Designing an antibody Fv against a TRAM domain-containing protein

This site on a TRAM domain-containing protein from Verrucomicrobiota posed a problem of mixed chemistry. Along its strands and loops, nonpolar side chains lay among arginines, a histidine and a glutamate, so a binder had to cover greasy surface without leaving polar groups cut off from water and unpaired. Every binding outcome here was computed from the interface of a predicted structure, and nothing was measured.

Target sequence: MEIPHRVETVATIRRVISPRTCHAVLPNGKEIFGTIQKLLPDFPLHEGAAVRVSLYVSDFSYGEMLGT

Starting Fv: VH: EVQLVQSGAEVKKPGESLKISCKGSGYTFTRYLIGWVRQMPGKGLEWMGIIDVLFSLGQYSPSFQGQVTISADKSITTAYLQWSSLKASDTAMYYCARGRPKGDFLERGLWGQGTLVTVSS VL: DIVMTQTPLSSPVTLGQPASISCRSSQSLVDIDGDLWLSWLQQRPGQPPRLLIYEASNLASGVPDRFSGSGAGTDFTLKISRVEAEDVGVYYCMQSFDLPFTFGGGTKVEIK

Here is the predicted structure of the unmutated complex.
Amino acid sequence: MEIPHRVETVATIRRVISPRTCHAVLPNGKEIFGTIQKLLPDFPLHEGAAVRVSLYVSDFSYGEMLGT
Amino acid sequence: EVQLVQSGAEVKKPGESLKISCKGSGYTFTRYLIGWVRQMPGKGLEWMGIIDVLFSLGQYSPSFQGQVTISADKSITTAYLQWSSLKASDTAMYYCARGRPKGDFLERGLWGQGTLVTVSS
Amino acid sequence: DIVMTQTPLSSPVTLGQPASISCRSSQSLVDIDGDLWLSWLQQRPGQPPRLLIYEASNLASGVPDRFSGSGAGTDFTLKISRVEAEDVGVYYCMQSFDLPFTFGGGTKVEIK
């Protein structure tokens, strides 16, 4: 059985820093630094947007923002 | 009046600690990011890092990661730049700047007046 | 890191004549909405930097219309249509497309 290295959840964008970076909050209230590796046409890069995020199980402070 | 006011010039010796400040006034401090910029004598501008003052969550340029600490105290609307052990190569002018997020604040670039830090034996 | 290359390093100009400053980025600065994350700053002697142009072409509040910005993708230009004495200083381009934010090396504008 393979143990996943990453977990997916939904985060709410709190602050847009740049087209590639943001601060967001997880459902439990934890603040994270989010990165956007692909510029997808429908990616909702704005405060308040709910976005799927991929987190490493070893460090929930950083996430890859995946889109809706 | 909307402004960023920085602490005064510092003359220090190598190995000493230092914490300089950047106080924001006239706006809602927690809605913006505060960035720090270094300018070495006769040189250009270098971005050091940025802090989200609401969460006290900072991001550093790789060149400055582990070299300085960026922090904030939102209760007194102040951001800080801090060294635990200064080097002569830290001699420079340091500016704080309010982040320029997309939206109704982009055209209002706001910079502090600068803090000159001189480190010499 | 996005590298910003600025030319020329120095631009001596006759009063009343135009000046043109170039900035090139190592990556595109265009977001999905078509917005350009490139700014121009002015630093007069002994002063902090001042925002001139945001999003490549928009004049900041209080900036005279003799300043203009243009560009696409990776190539950007700041123009001063008629240089005045108060325009002496160093001009920087800055990208805010990705962290770390980075500046061009600066262009010194001076009256010859």
């Amino acid at each position: 059985m393979e143990i996943p290295h990453r977990v997916e959840t939904v985060a709410t964008i709190r602050r847009v820093i740049s087209p590639r970076t943001c601060h967001a909050v997880l459902p439990n209230g934890k603040e994270i630094f989010g990165t956007i590796q692909k510029l997808l046409p429908d990616f909702p890069l704005h405060e308040g947007a709910a976005v799927r995020v991929s987190l490493y199980v070893s460090d929930f402070s950083y996430g890859e923002m995946l889109g809706t | 009046e909307v402004q960023l006011v920085q602490s005064g010039a510092e003359v220090k010796k190598p190995g000493e600690s230092l914490k300089i400040s950047c106080k924001g006034s006239g706006y809602t401090f927690t809605r913006y990011l505060i960035g720090w910029v270094r300018q070495m004598p006769g040189k250009g501008l270098e971005w050091m890092g940025i802090i989200d003052v609401l969460f006290s969550l900072g991001q550093y340029s790789p060149s400055f990661q582990g070299q300085v600490t960026i922090s904030a105290d939102k209760s007194i609307t102040t951001a800080y730049l801090q060294w635990s052990s200064l080097k002569a190569s830290d001699t420079a002018m340091y500016y704080c700047a309010r982040g320029r997020p997309k939206g109704d604040f982009l055209e209002r670039g706001l910079w502090g007046q600068g803090t000159l830090v001189t480190v010499s034996s | 890191d996005i590298v910003m290359t600025q030319t020329p390093l120095s631009s001596p100009v006759t009063l009343g004549q135009p000046a043109s400053i170039s900035c090139r980025s190592s990556q595109s600065l265009v977001d999905i909405d078509g917005d350009l994350w490139l700014s121009w700053l002015q630093q007069r002697p002994g002063q902090p930097p001042r925002l001139l142009i945001y999003e490549a072409s928009n004049l900041a509040s209080g900036v005279p219309d003799r300043f203009s910005g243009s560009g696409a993708g990776t190539d950007f230009t700041l123009k001063i249509s008629r240089v005045e004495a108060e325009d002496v200083g160093v001009y920087y381009c800055m990208q805010s497309f990705d962290l770390p934010f980075t500046f061009g090396g600066g262009t010194k504008v001076e009256i010859k």

HC and LC mark the antibody's heavy and light chains, and residues without a prefix belong to the target. Numbering runs sequentially along each chain. The starting Fv served as the first lead.

Variant 1. HC L57D replaced a CDR-H2 leucine that lay against H23 and E31, and LC L99M a CDR-L3 leucine that covered I17, T21 and F33. Computed binding went down, and the starting design remained the current lead. The aspartate only grazed F33, and the methionine kept T21 alone. Lost nonpolar coverage was a likely cause, perhaps compounded by placing an acid near E31.

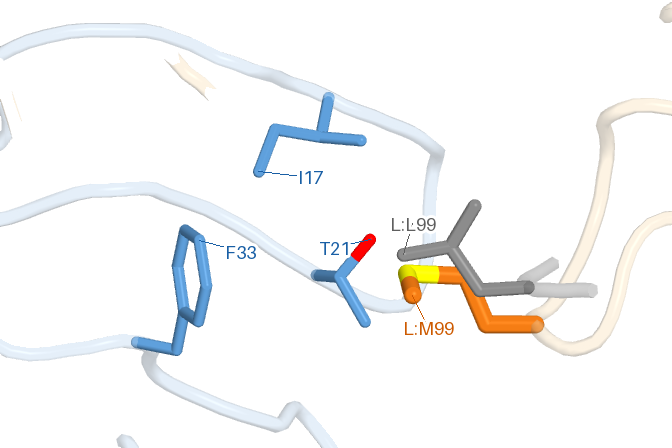
LC L99M is shown with the old side chain in gray, the new one in orange, and target I17, T21 and F33 in blue. Only one of the repeated predictions is pictured each time, with dashes for its possible hydrogen bonds; only those that persist from model to model count as bonds in the text.

Variant 2. HC D52Q changed the CDR-H2 aspartate that formed a salt bridge with R15, while LC L99Y changed the leucine over I17, T21 and F33. By the model, this variant was far less likely to bind. It could not be placed reliably on the target. Neutralizing the salt bridge or crowding the leucine's space with a ring could each have been responsible.

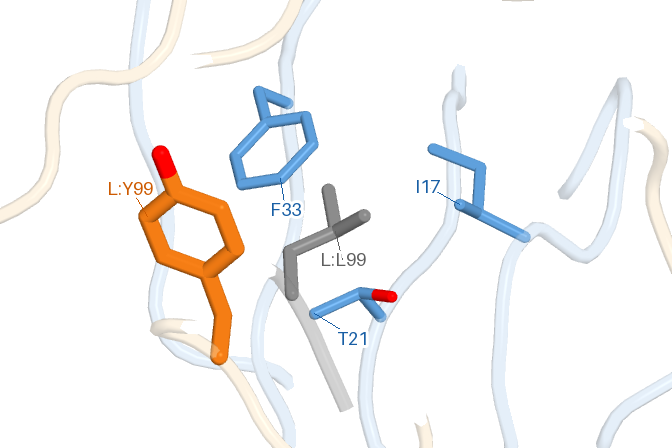
LC L99Y is shown with target I17, T21 and F33.

Variant 3. HC R31E, in CDR-H1, and HC D52E altered two partners of R15, the first linked by a backbone hydrogen bond and the second by the salt bridge. Predicted affinity was much lower, and no dependable binding geometry emerged. Extra negative charge near an arginine was evidently not enough. The longer glutamate may have misplaced the salt bridge, although the two changes were not separated.

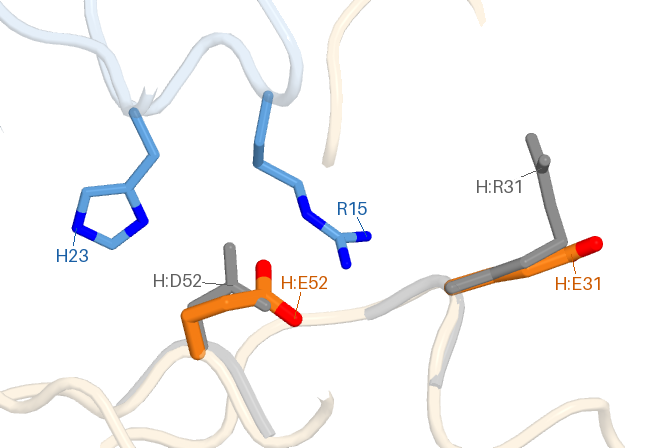
HC D52E and HC R31E are overlaid on the earlier design's pose, beside target R15 and H23.

Variant 4. Both changes fell in CDR-L1: LC I32K, where isoleucine touched L39, and LC W37V, where tryptophan rested on P19. The pair was predicted to stabilize the complex, and this variant became the current lead. Lysine extended along L39, F43 and L45 and hydrogen-bonded to the backbone of F43, while valine still reached P19. Lysine probably suited this target loop because its methylenes could lie on nonpolar side chains while its amine found a carbonyl, though the smaller valine may also have contributed.

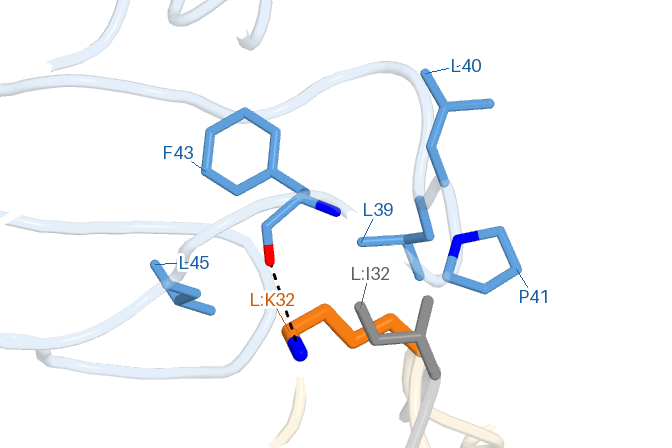
LC I32K is shown with target L39, L40, P41, F43 and L45.

Variant 5. HC Q59L replaced a CDR-H2 glutamine that touched F33 and, in the current lead, hydrogen-bonded to H23. LC K32M replaced the lysine along L39, F43 and L45. Computed binding went down sharply. Leucine kept F33 and methionine kept F43 and L45, but both positions lost their hydrogen bonds, and the light chain lost contacts with P19, I17 and F33. Similar bulk apparently could not substitute for the polar tips.

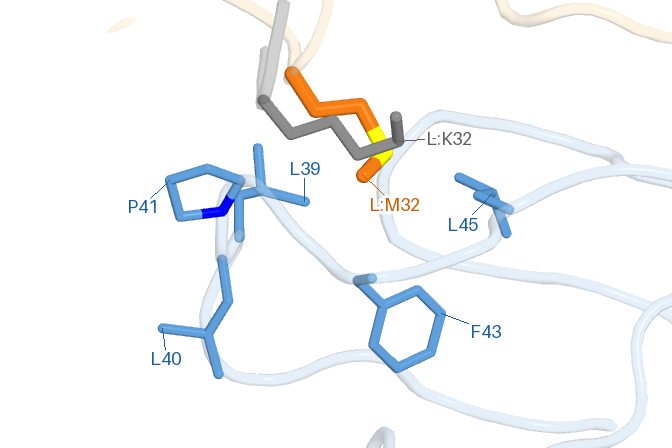
LC K32M appears beside target L39, F43 and L45.

Variant 6. HC Q59R and LC K32I changed the same two residues, the glutamine at H23 and F33 and the lysine on the target loop. Together they were predicted to diminish binding greatly. The model settled on no trustworthy arrangement, so contacts could not explain the result. Isoleucine had been accommodated in the starting design, which cast some suspicion on the arginine.

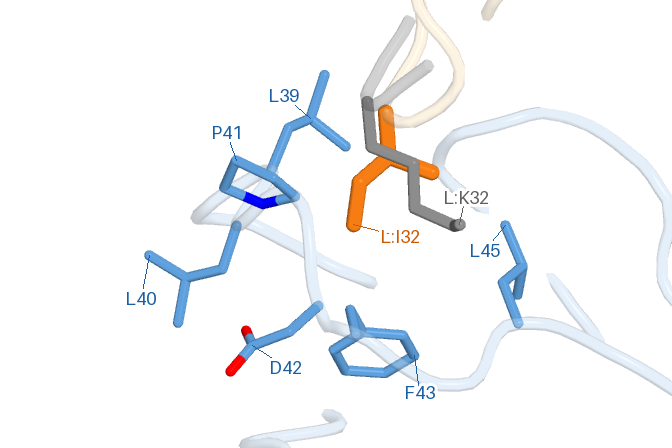
LC K32I is overlaid on the earlier design's pose, near target L39, F43 and L45.

Variant 7. HC L33A shortened a CDR-H1 leucine lying on R15 and I17, and HC P101L replaced a CDR-H3 proline next to V16. Predicted affinity was far lower than for the current lead. Alanine made no lasting contact, while the new leucine took over R15 and I17 instead of V16. Covering those residues from another loop seemed a poor substitute, and removing proline may also have loosened CDR-H3.

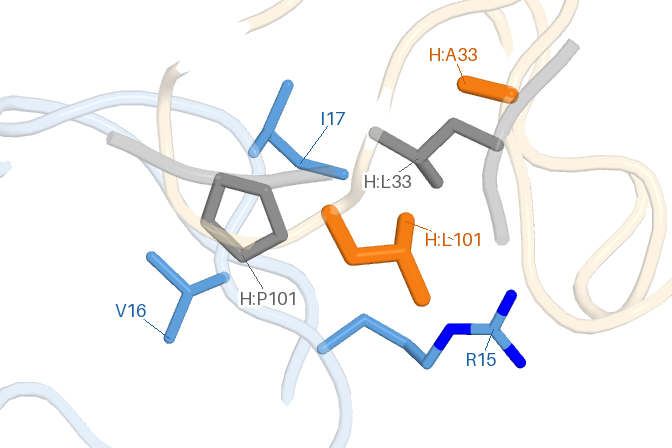
HC P101L and HC L33A are shown with target R15, V16 and I17.

Variant 8. HC L33P changed the same leucine on R15 and I17, and HC G99I changed a CDR-H3 glycine that had no consistent target contact. The combination was predicted to destabilize the complex severely. Proline retained R15 but lost I17, as did LC L99, and the isoleucine found no partner. Uncovering I17 was one plausible cost, and distorting the loops with two more restrictive residues was another.

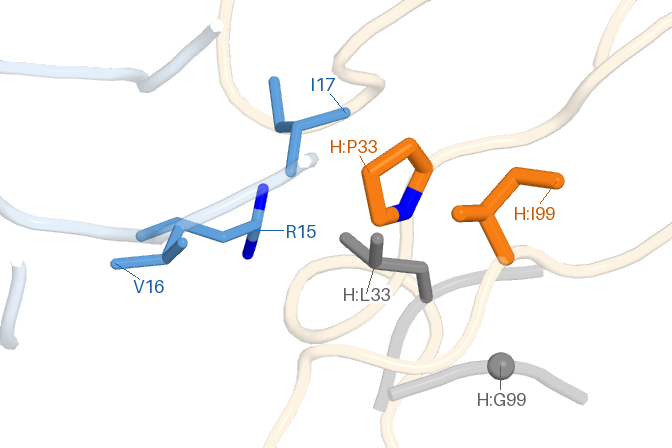
HC L33P and HC G99I appear beside target R15, V16 and I17.

Variant 9. LC K32W replaced the lysine on L39, F43 and L45. LC F97Y added a hydroxyl to the CDR-L3 phenylalanine that touched P19, R20 and L39 and made a backbone hydrogen bond to S18. The model rated this variant much less likely to bind. Tryptophan lay against P19, P44 and L45, while tyrosine kept S18, P19 and R20. Neither held L39, which suggested that the larger rings fitted poorly against that loop.

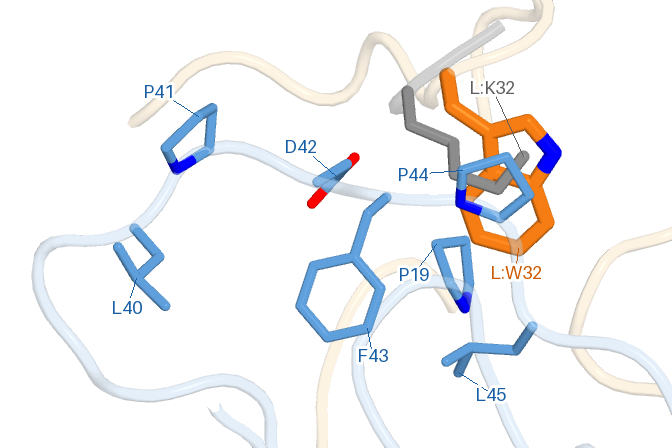
LC K32W is shown with target P19, F43, P44 and L45.

Variant 10. Two changes were made in CDR-H2: HC I50Y, where isoleucine touched I17, and HC F55L, where phenylalanine lay on R14. Computed binding went up, and both were carried forward in the current lead. Tyrosine kept I17 and hydrogen-bonded to H23, while leucine reached both R14 and H23. HC Q59 gave up its own bond to H23, and HC L33 its contact with R15. A ring with a polar tip probably matched the neighboring isoleucine and histidine well, although either change could have supplied the gain.

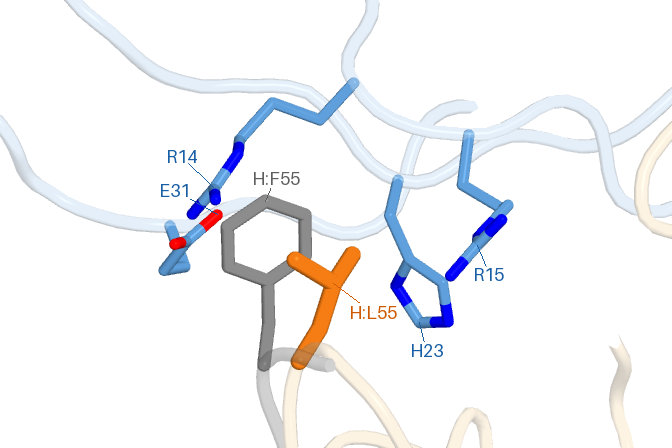
HC F55L is shown with target R14, R15, H23 and E31.

Variant 11. HC Q59N shortened the glutamine against F33, and LC D31I replaced a CDR-L1 aspartate beside P19. Predicted affinity was lower. Both new residues kept those neighbors, but elsewhere HC T30 lost its backbone hydrogen bond to R15, HC L55 lost H23 and LC K32 lost F43. The local contacts did not explain the decline, though the scattered losses hinted at a shift of the whole Fv.

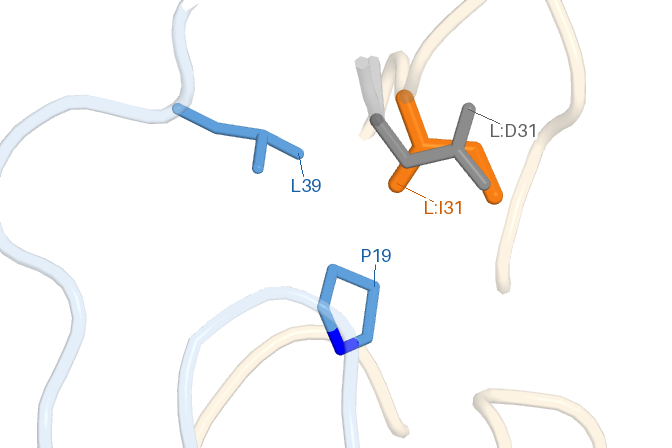
LC D31I appears beside target P19 and L39.

Variant 12. HC Y50I and LC K32I restored two starting residues, replacing the tyrosine at I17 and H23 and the lysine along L39, F43 and L45. This was predicted to diminish binding. HC I50 only brushed I17, and LC I32 reached L39 alone. HC D52 picked up a hydrogen bond to H23, but that apparently did not make up for the reach of the two longer side chains.

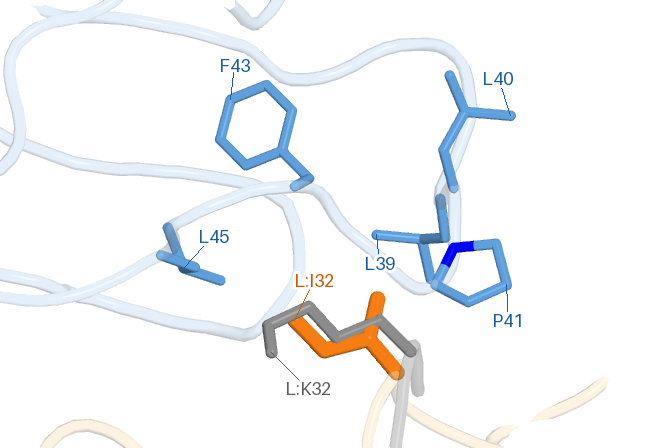
LC K32I is shown with target L39, L40, P41, F43 and L45.

Variant 13. HC Y50Q exchanged the tyrosine at I17 and H23 for glutamine, and HC G58L added a side chain to a CDR-H2 glycine that lay at the edge of H23. Computed binding went down steeply. Glutamine scarcely reached I17 and did not inherit the hydrogen bond, while leucine made no persistent contact. Polarity without the ring seemed insufficient, and the loss of glycine may have strained the backbone.

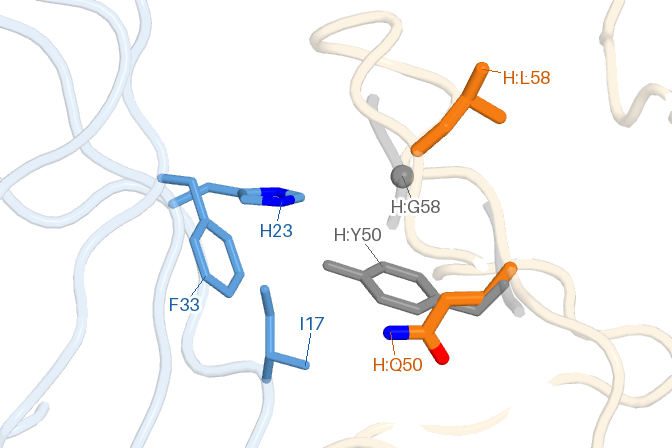
HC Y50Q and HC G58L are shown with target I17, H23 and F33.

Variant 14. HC L57Y enlarged the leucine on H23 and E31, and HC Q59R lengthened the glutamine on F33. The result was far less likely to bind, by the model. Tyrosine kept H23 but lost E31, whereas arginine kept F33 and added a hydrogen bond to Y62. These modest differences did not account for so large a drop. Crowding or partial burial of the new charge may have outweighed the added bond.

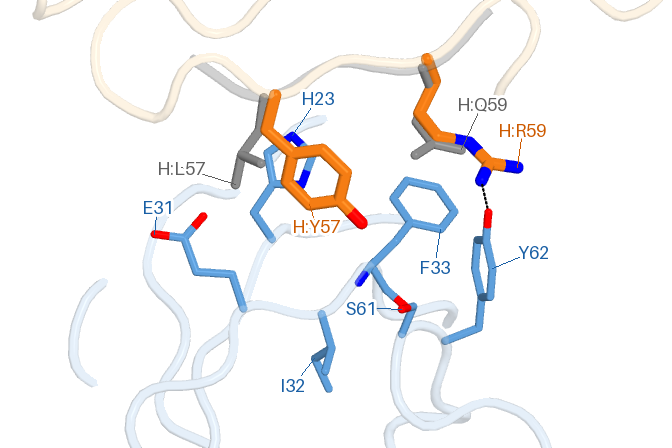
HC L57Y and HC Q59R appear with target H23, E31, F33 and Y62.

Variant 15. LC K32S shortened the lysine on L39, F43 and L45, and LC D98A trimmed a CDR-L3 aspartate lying against R20. Predicted affinity was much lower. Serine only skimmed L39, L40 and P41, alanine still touched R20, and LC L99 slipped off I17. Serine was probably too short to span the target loop, and removing a negative charge beside R20 may have added to the cost.

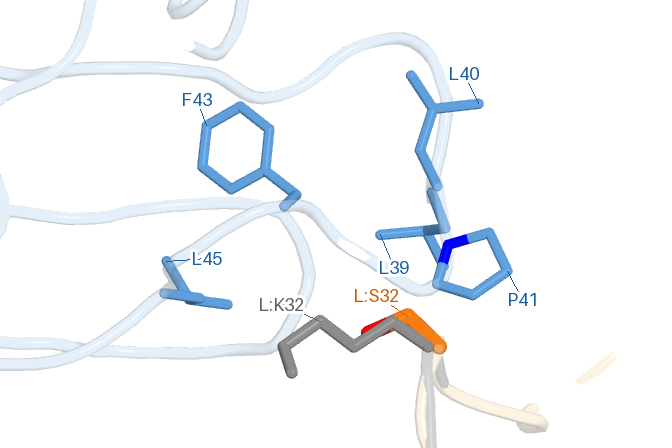
LC K32S is shown with target L39, L40, P41, F43 and L45.

Variant 16. HC Y50I, at the tyrosine contacting I17 and H23, was paired with LC Q27K, at a CDR-L1 glutamine with no regular target partner. The changes were predicted to destabilize the complex. Isoleucine made only glancing contact with I17 and could not bond to H23, and HC L55 exchanged R14 for E31. Since the lysine also stayed off the target, losing the tyrosine was the likelier cause, though an effect of the added charge remained possible.

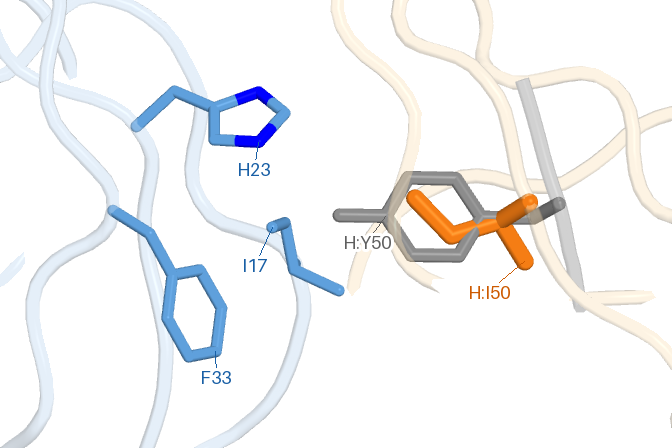
HC Y50I appears beside target I17, H23 and F33.

Variant 17. HC G58L changed the glycine bordering H23, and LC F97L the phenylalanine on P19, R20 and L39. Computed binding went down by a wide margin. LC L97 kept P19, R20 and the backbone bond to S18 but lost L39, while HC L58 remained marginal at H23. New hydrogen bonds to R20 came from the LC L97 backbone and LC Q27, whereas HC T30 lost R15 and HC L55 lost H23. The added bonds seemingly could not offset a missing ring, a disturbed heavy chain, or both.

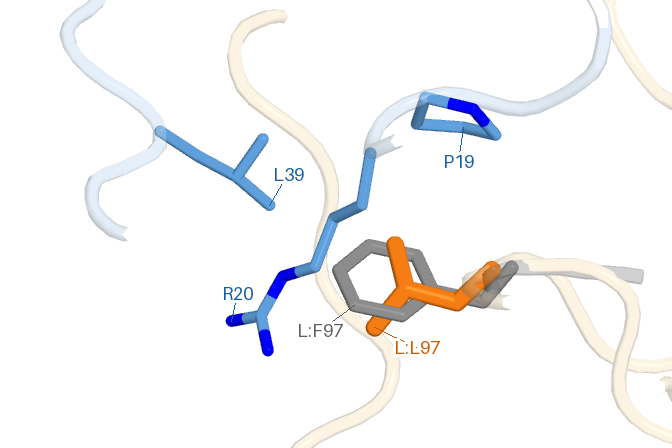
LC F97L is shown with target P19, R20 and L39.

Variant 18. LC K32F and LC F97K swapped the side chains of two residues that shared L39, the lysine also touching F43 and L45 and the phenylalanine P19 and R20. The swap was predicted to diminish binding drastically, and the modelled placement was too uncertain to interpret. The overall composition was unchanged, so the positions of ring and charge presumably mattered.

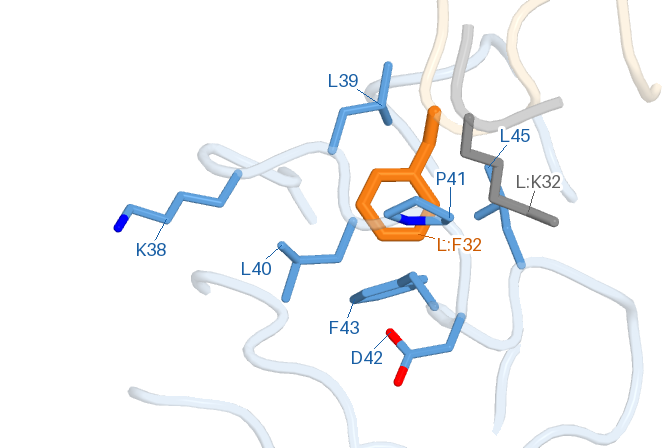
LC K32F is overlaid on the earlier design's pose, near target K38, L39, F43 and L45.

The best design was variant 10, which carried HC I50Y, HC F55L, LC I32K and LC W37V. Its predicted affinity was far higher than that of the starting Fv, and its interface was modelled with confidence.

Final Fv: VH: EVQLVQSGAEVKKPGESLKISCKGSGYTFTRYLIGWVRQMPGKGLEWMGYIDVLLSLGQYSPSFQGQVTISADKSITTAYLQWSSLKASDTAMYYCARGRPKGDFLERGLWGQGTLVTVSS VL: DIVMTQTPLSSPVTLGQPASISCRSSQSLVDKDGDLVLSWLQQRPGQPPRLLIYEASNLASGVPDRFSGSGAGTDFTLKISRVEAEDVGVYYCMQSFDLPFTFGGGTKVEIK

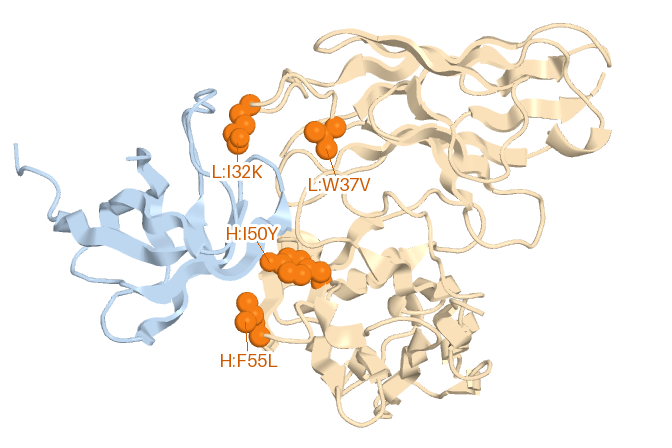
The whole final complex is shown with the target in pale blue, the binder in pale orange, and the side chains that differ from the start as orange spheres.

Overall, the predictions favored side chains that combined a nonpolar body with a polar tip: HC Y50 to cover I17 and bond to H23, and LC K32 to stretch along L39, F43 and L45. The lysine's hydrogen bond to F43 was absent from the final model, so its reach appeared the more durable feature. These residues arrived with the smaller HC L55, on R14 and H23, and LC V37, on P19. Because changes always came in pairs, individual credit remained an inference.

Around them, the predictions favored keeping the short acid HC D52 and the backbone bond from HC T30 at R15, leucines at HC 33 and LC 99 over I17, and the ring of LC F97 against P19, R20 and L39. HC L57 at H23 and E31, HC Q59 at F33, and the aspartates LC D31 and LC D98 beside P19 and R20 filled out the interface. They disfavored variants that altered the salt bridge, uncovered I17 or L39, replaced the glycines or proline tested in the heavy-chain loops, or put arginine at HC 59, even when a new hydrogen bond came with the change.